# Tuning a nanobody against a nuclear transport factor 2 family protein

The surface this nanobody covers is built from a helix, neighboring strands and several loops of its target, a nuclear transport factor 2 family protein from Chitinophagaceae. Structures and binding changes here are computed predictions rather than laboratory measurements.

Target sequence: MTTKELAIRLVDLCRNGKIEEAKEELFAQDIVSLEPYEGILPKETKGMDAIRRKAELFISMVENFYGSIISDPVVAGDYFSVAWDTDLQIKGEPRKTNSELCVYKTSAGKIISEQFFY

Starting nanobody: QVQLQESGGGLVQAGGSLRLSCAASGNISSSLVMGWYRQAPGKEREFVASISYNGITFYADSVKGRFTISRDNAKNTVYLQMNSLKPEDTAVYYCAVARPSEHHVFHFDFYWGQGTQVTVSS

Backbone model:
Amino acid sequence: MTTKELAIRLVDLCRNGKIEEAKEELFAQDIVSLEPYEGILPKETKGMDAIRRKAELFISMVENFYGSIISDPVVAGDYFSVAWDTDLQIKGEPRKTNSELCVYKTSAGKIISEQFFY
Amino acid sequence: QVQLQESGGGLVQAGGSLRLSCAASGNISSSLVMGWYRQAPGKEREFVASISYNGITFYADSVKGRFTISRDNAKNTVYLQMNSLKPEDTAVYYCAVARPSEHHVFHFDFYWGQGTQVTVSS
Repeated sequence: MTTKELAIRLVDLCRNGKIEEAKEELFAQDIVSLEPYEGILPKETKGMDAIRRKAELFISMVENFYGSIISDPVVAGDYFSVAWDTDLQIKGEPRKTNSELCVYKTSAGKIISEQFFY
Repeated sequence: QVQLQESGGGLVQAGGSLRLSCAASGNISSSLVMGWYRQAPGKEREFVASISYNGITFYADSVKGRFTISRDNAKNTVYLQMNSLKPEDTAVYYCAVARPSEHHVFHFDFYWGQGTQVTVSS
């Protein structure tokens, strides 16, 4: 799959709530995930198992999920990006809308890195 | 306000073990994430381990398999069991609690302890 095909497929799966299927289909097993700062996680996490544990951590904090909006992808070379908005409530906190930019690097028909900005 | 009290630091020989503890008090939410961070002289503070209220853990690669984080929610206390200690683990260890900021639900505001010195001699 080309970078453009990967981008379109990722957005389609995620818009249909198939986020775990998107990771299974599109992510390399040795993928690197980069947070914008070292917070409750290291900035860099490596491998599919670590990315799934990171998702589990964030999901465990959520009281209510109200939806998300994912932009069409922007593709440049081996990279693509999306804007990703979520509307959710963390346990013990007020409901909030949240925005982030997600940048993905591709190689050999797979996504090999994800990087978040927020 | 949140207040943090750390204990358990000290001097230990390489290969040895220490157990750090940190009790949090004050206005604490059930969504609160607790963690351990460290700062060696001349270096930036770095992530060591974190644990969610529900017990989901993360570790820095440099400590995986050697350090274990745990928490007692009834006591609002977080622990770090440090085994197989190495001289490069020498640092001031800080307890922290995190809550979501107003900026972004996954951008956290941190409340820091005063730190406890861990020194690992060769």

Residues are numbered sequentially along each chain, without an antibody numbering scheme. At the start, the binder's CDR2 lies against the target helix around R53, its framework meets the loop spanning Y37 to P42, and its CDR3 reaches across to I90, N98 and Y118. Every change is made in the binder, and each mutant is compared with the running best, initially the starting design.

## H104L + F106W

With H104L + F106W in place, the binder is predicted to underperform the running best. In CDR3, H104 rests against target N98 and Y118, which leucine only grazes. Tryptophan at 106 reaches more of the target, including M61 and I90, but loses phenylalanine's backbone hydrogen bond to target Y37. Binder V105 also loses its backbone bond to target N98. The larger ring may displace the loop, though either change could be responsible.

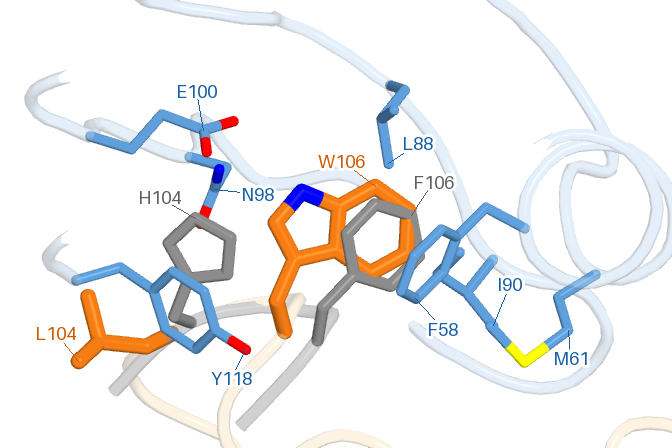
H104L + F106W near target F58, N98 and Y118, with old side chains in gray, new ones in orange and target residues in blue. Here and below, any dashes link polar atoms that lie close in one sampled model; only those that persist from model to model count as bonds in the text.

## F106S

The F106S variant's affinity is estimated to be lower than that of the running best. Serine keeps the backbone bond to target Y37 and adds one to Y118, but no longer packs against target F58. The extra bond apparently cannot replace a buried aromatic ring.

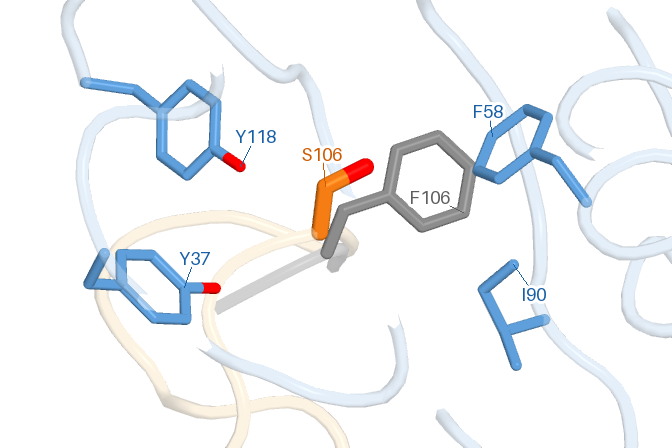
F106S with target Y37, F58, I90 and Y118.

## E102D + H103Y

When E102D + H103Y is modeled, the stability of the complex is essentially unaffected. At CDR3 position 102, aspartate keeps glutamate's backbone bond to target K96 and adds a salt bridge. Tyrosine only brushes target Y118, where H103 packs, and binder S31 loses contact with target K91. Gains and losses may cancel, and the pair is not kept.

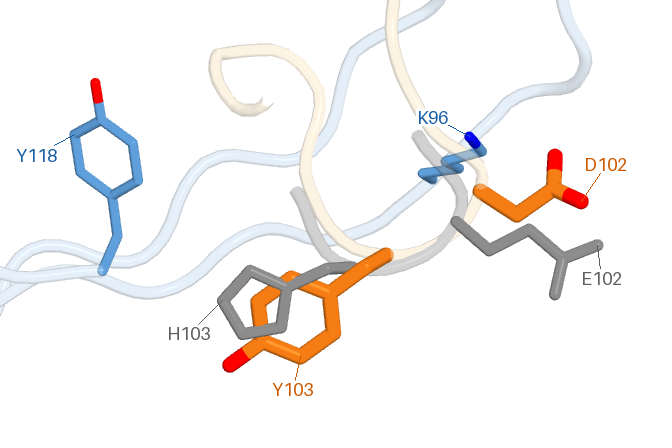
E102D + H103Y beside target K96 and Y118.

## T57R + Y59I

With T57R + Y59I in place, the binder is expected to fall short of the running best. In CDR2, T57 hydrogen-bonds to target R53 through both backbone and side chain, whereas arginine makes little contact. Position 59 has no steady contact before or after. Binder K64 also ends up near R53, so repulsion between positive charges is a plausible cause.

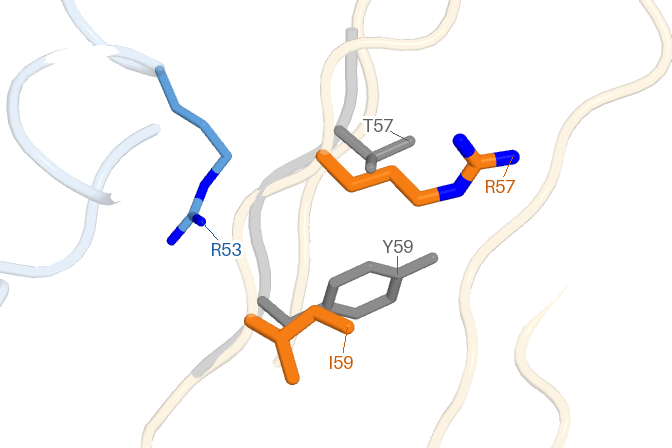
T57R + Y59I with target R53.

## S29E + F108L

The S29E + F108L variant's affinity is estimated to be far lower than that of the running best. No reliable bound arrangement emerges, so the new contacts are unknown. Beforehand, S29 in CDR1 only skims target K91 and G92, while F108 in CDR3 packs against target I40 and M61. Losing that ring is the likelier cause, but the pair cannot establish it.

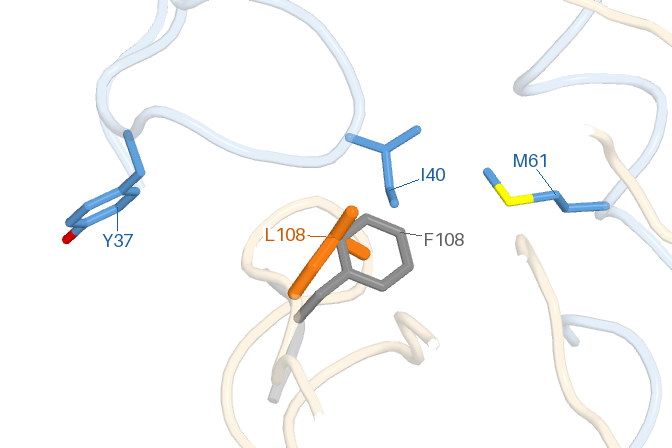
F108L with target Y37, I40 and M61.

## T57N

When T57N is modeled, the complex is stabilized. Asparagine preserves threonine's hydrogen bonding to target R53, and nearby binder S52 gains a bond to target S60. A small, neutral polar residue may help CDR2 settle against the helix, although the contacts at 57 do not themselves explain the gain. This mutant becomes the running best.

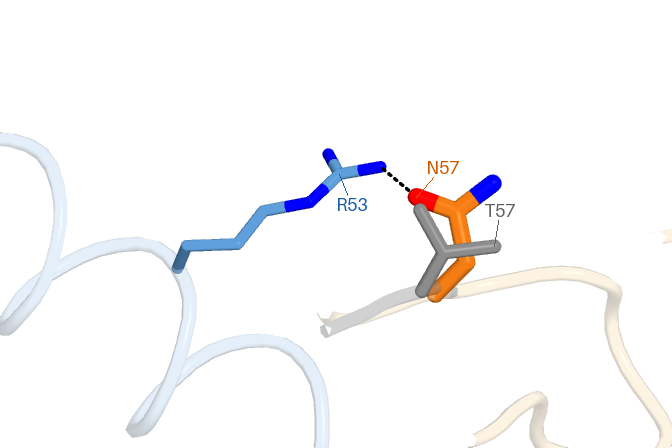
T57N beside target R53.

## L32Y + S101I

With L32Y + S101I in place, the binder is predicted to underperform the running best by a wide margin. In CDR1, L32 has no steady contact, and tyrosine merely grazes target E93. In CDR3, isoleucine retains serine's backbone bond to target K96. Elsewhere, binder P100 loses its packing on target I90, and binder F47 its packing on target E38. These shifts hint at altered loop shapes but hardly account for so large a drop.

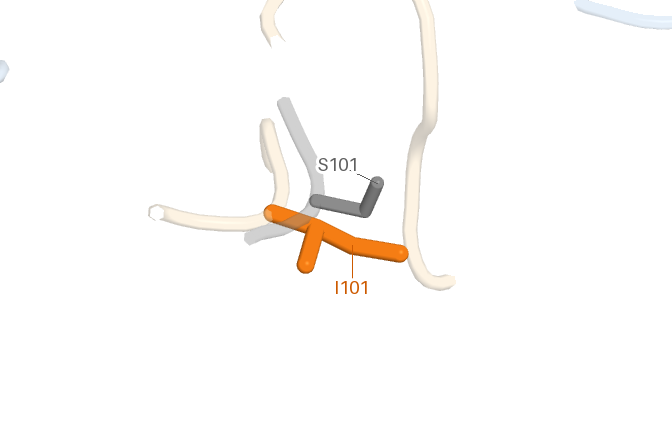
S101I, with no target residue close enough to be drawn.

## F110G

The F110G variant's affinity is estimated to be below that of the running best. F110, late in CDR3, covers target G39 and I40, whereas glycine makes no steady contact. The bond from binder S52 to target S60 also disappears. Removing the ring probably exposes a nonpolar patch and loosens the loop.

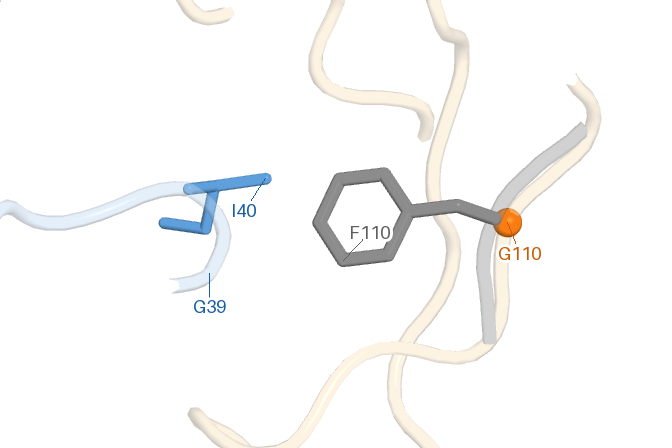
F110G with target G39 and I40.

## F108I

When F108I is modeled, the complex is severely destabilized. F108 packs against target I40 and M61 and makes a backbone bond to target Y37, but the isoleucine mutant has no dependable docked structure. Together with the earlier leucine mutant, this suggests that hydrophobicity alone is insufficient and that the site needs a broad, flat ring.

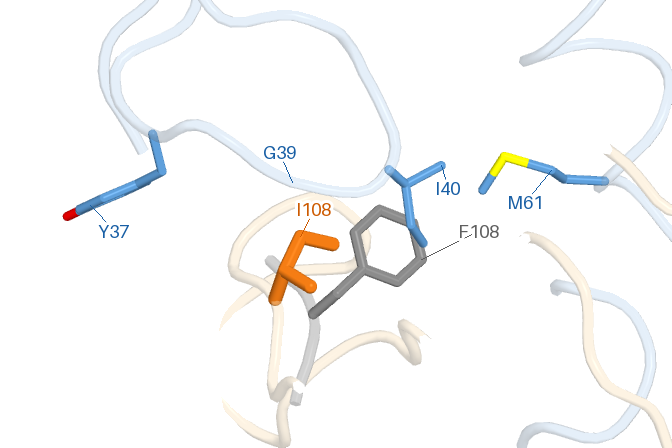
F108I with target Y37, G39, I40 and M61.

## A98P + F106L

With A98P + F106L in place, the binder is predicted to trail the running best. At the base of CDR3, proline packs on target I40, which alanine scarcely reaches. Leucine at 106 still meets target F58 and Y118 but lacks the backbone bond to target Y37, and binder P100 leaves target I90. Either proline's rigidity or the missing aromatic ring could be to blame.

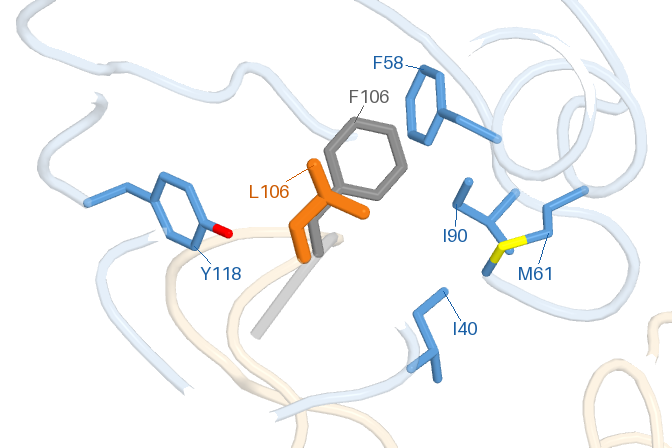
F106L with target F58, I90 and Y118.

## P100Q

The P100Q variant's affinity is estimated to be much lower than that of the running best. In CDR3, P100 packs against target I90 and E93. Glutamine keeps E93 and reaches K96 but gives up I90, while binder E102 loses its backbone bond to K96. Proline probably supplies both a nonpolar contact and a constraint on the loop's shape.

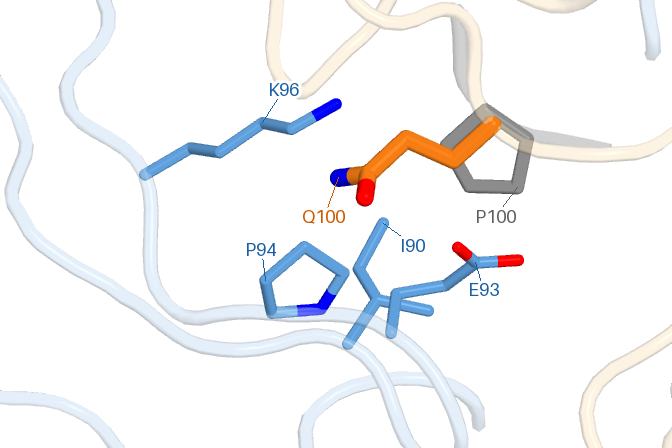
P100Q with target I90, E93 and K96.

## N57S + V105S

When N57S + V105S is modeled, the complex is stabilized. Serine at 57 maintains the hydrogen bonding to target R53. In CDR3, V105 packs against target L88, I90, K96 and N98. Its replacement packs only on I90, but keeps the backbone bond to N98 and adds a side-chain bond there. Binder F106 now reaches target L88, while binder H107 loses its backbone bond to target Y37. A polar partner may suit N98, though neither change is tested alone. Both are carried into the new running best.

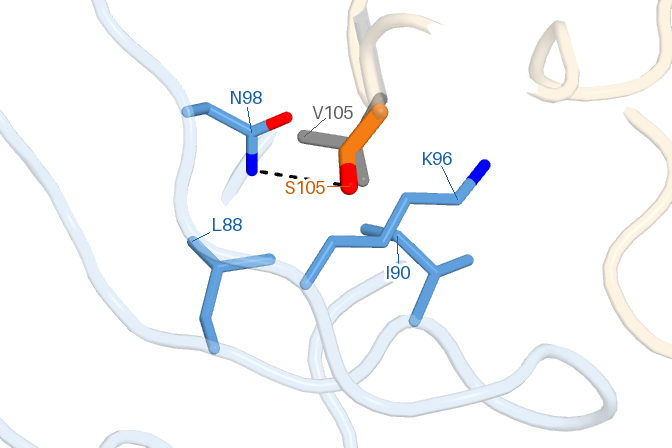
V105S with target L88, I90, K96 and N98.

## V33Y

With V33Y in place, the binder is expected to perform far below the running best. In CDR1, V33 sits against target I40 and M61. Tyrosine keeps these contacts and adds target L57, but binder S57 loses its side-chain bond to target R53, and binder S50 stops packing on I40. The bulky ring probably crowds a space that valine already fills.

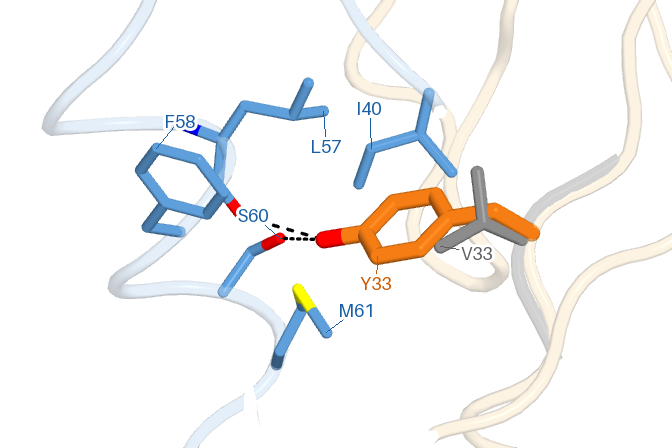
V33Y with target I40, L57 and M61.

## F106Y

The F106Y variant's affinity is estimated to be higher than that of the running best. Tyrosine keeps phenylalanine's packing on target F58 and Y118, and trades target L88 and I90 for N98 and E100. It also hydrogen-bonds to target T86 and makes a backbone bond to target Y37. Unlike tryptophan, serine or leucine, it preserves the original ring while adding a polar tip, which likely explains the gain. This mutant becomes the running best.

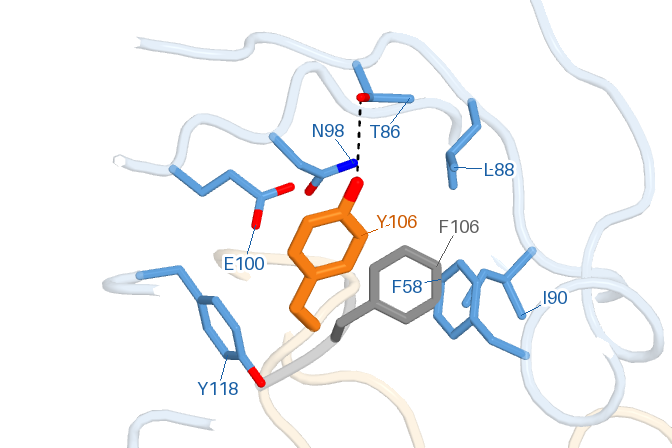
F106Y with target F58, T86, N98, E100 and Y118.

## S52N + F58G

When S52N + F58G is modeled, the complex is strongly destabilized, and no trustworthy binding geometry results. Before these CDR2 changes, S52 touches target L57 and bonds to S60, while binder F58 lies among target L41, P42, T45, A50, R53 and K54. Glycine would leave that space empty, a likely cause, although S52N may contribute.

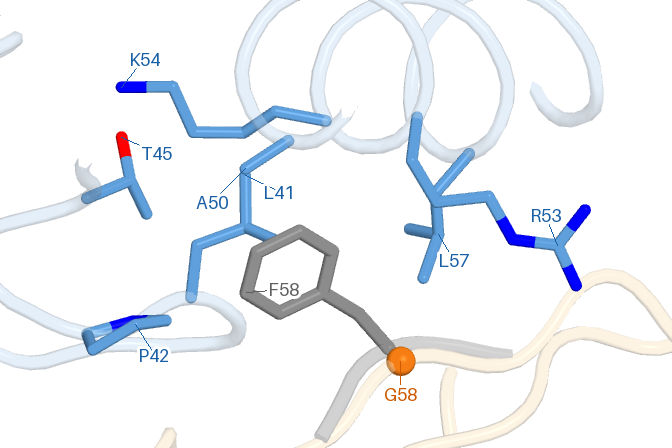
F58G overlaid on the earlier design's pose, with target L41, P42, R53 and K54.

## H107Q

With H107Q in place, the binder is predicted to roughly match the running best. Glutamine retains this CDR3 histidine's packing on target Y118 and its bond to that residue's backbone. Contact with target Y37 is lost, as is the salt bridge from binder R99 to target E93, suggesting some tolerance at both places. The change is not kept.

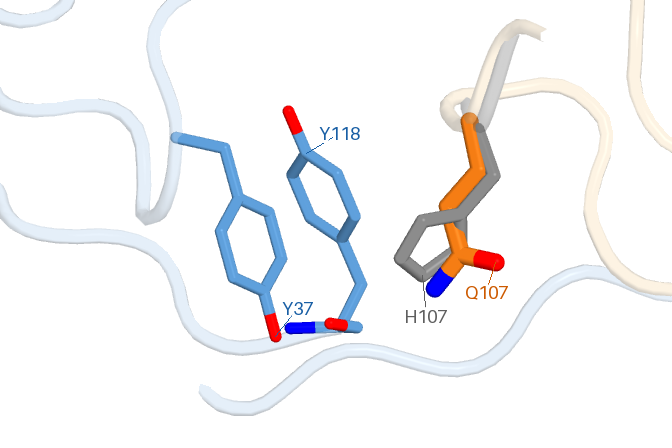
H107Q with target Y37 and Y118.

## What the predictions favor

The best design differs from the start by T57S + V105S + F106Y. It is predicted to bind far better, and its interface is modeled with confidence.

Final nanobody: QVQLQESGGGLVQAGGSLRLSCAASGNISSSLVMGWYRQAPGKEREFVASISYNGISFYADSVKGRFTISRDNAKNTVYLQMNSLKPEDTAVYYCAVARPSEHHSYHFDFYWGQGTQVTVSS

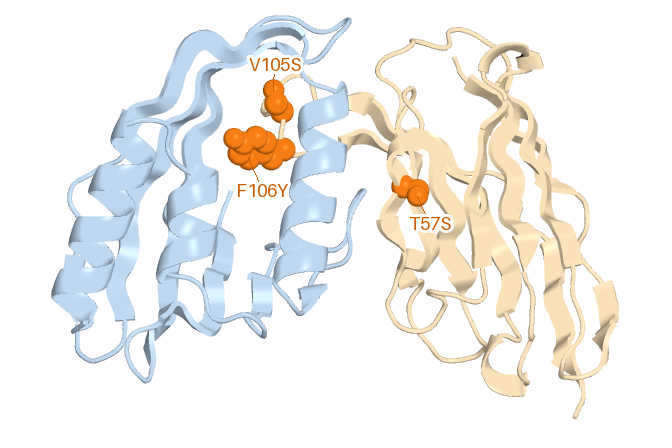
The final complex, with the target in pale blue, the binder in pale orange and side chains that differ from the start as orange spheres.

The predictions favor a close nonpolar fit around target I40 and M61, supplied by a compact V33 and aromatic F108 on the binder, with F110 covering target G39 and I40. Binder P100 is worth keeping against target I90. So, probably, is binder F58 between the target's loop and helix, though it is removed only alongside another change.

Polar groups are favored where they have a partner. Tyrosine at binder position 106 combines ring packing with a bond to target T86. A small, neutral hydrogen-bonding residue at 57 suits target R53, and serine at 105 appears compatible with target N98. Binder positions 102, 103 and 107 tolerate the changes tried.

The predictions argue against stripping out aromatic rings at the interface, adding bulk at binder position 33 or replacing the proline at 100. More tentatively, they disfavor positive charge beside target R53 and the bulky pair at binder positions 32 and 101.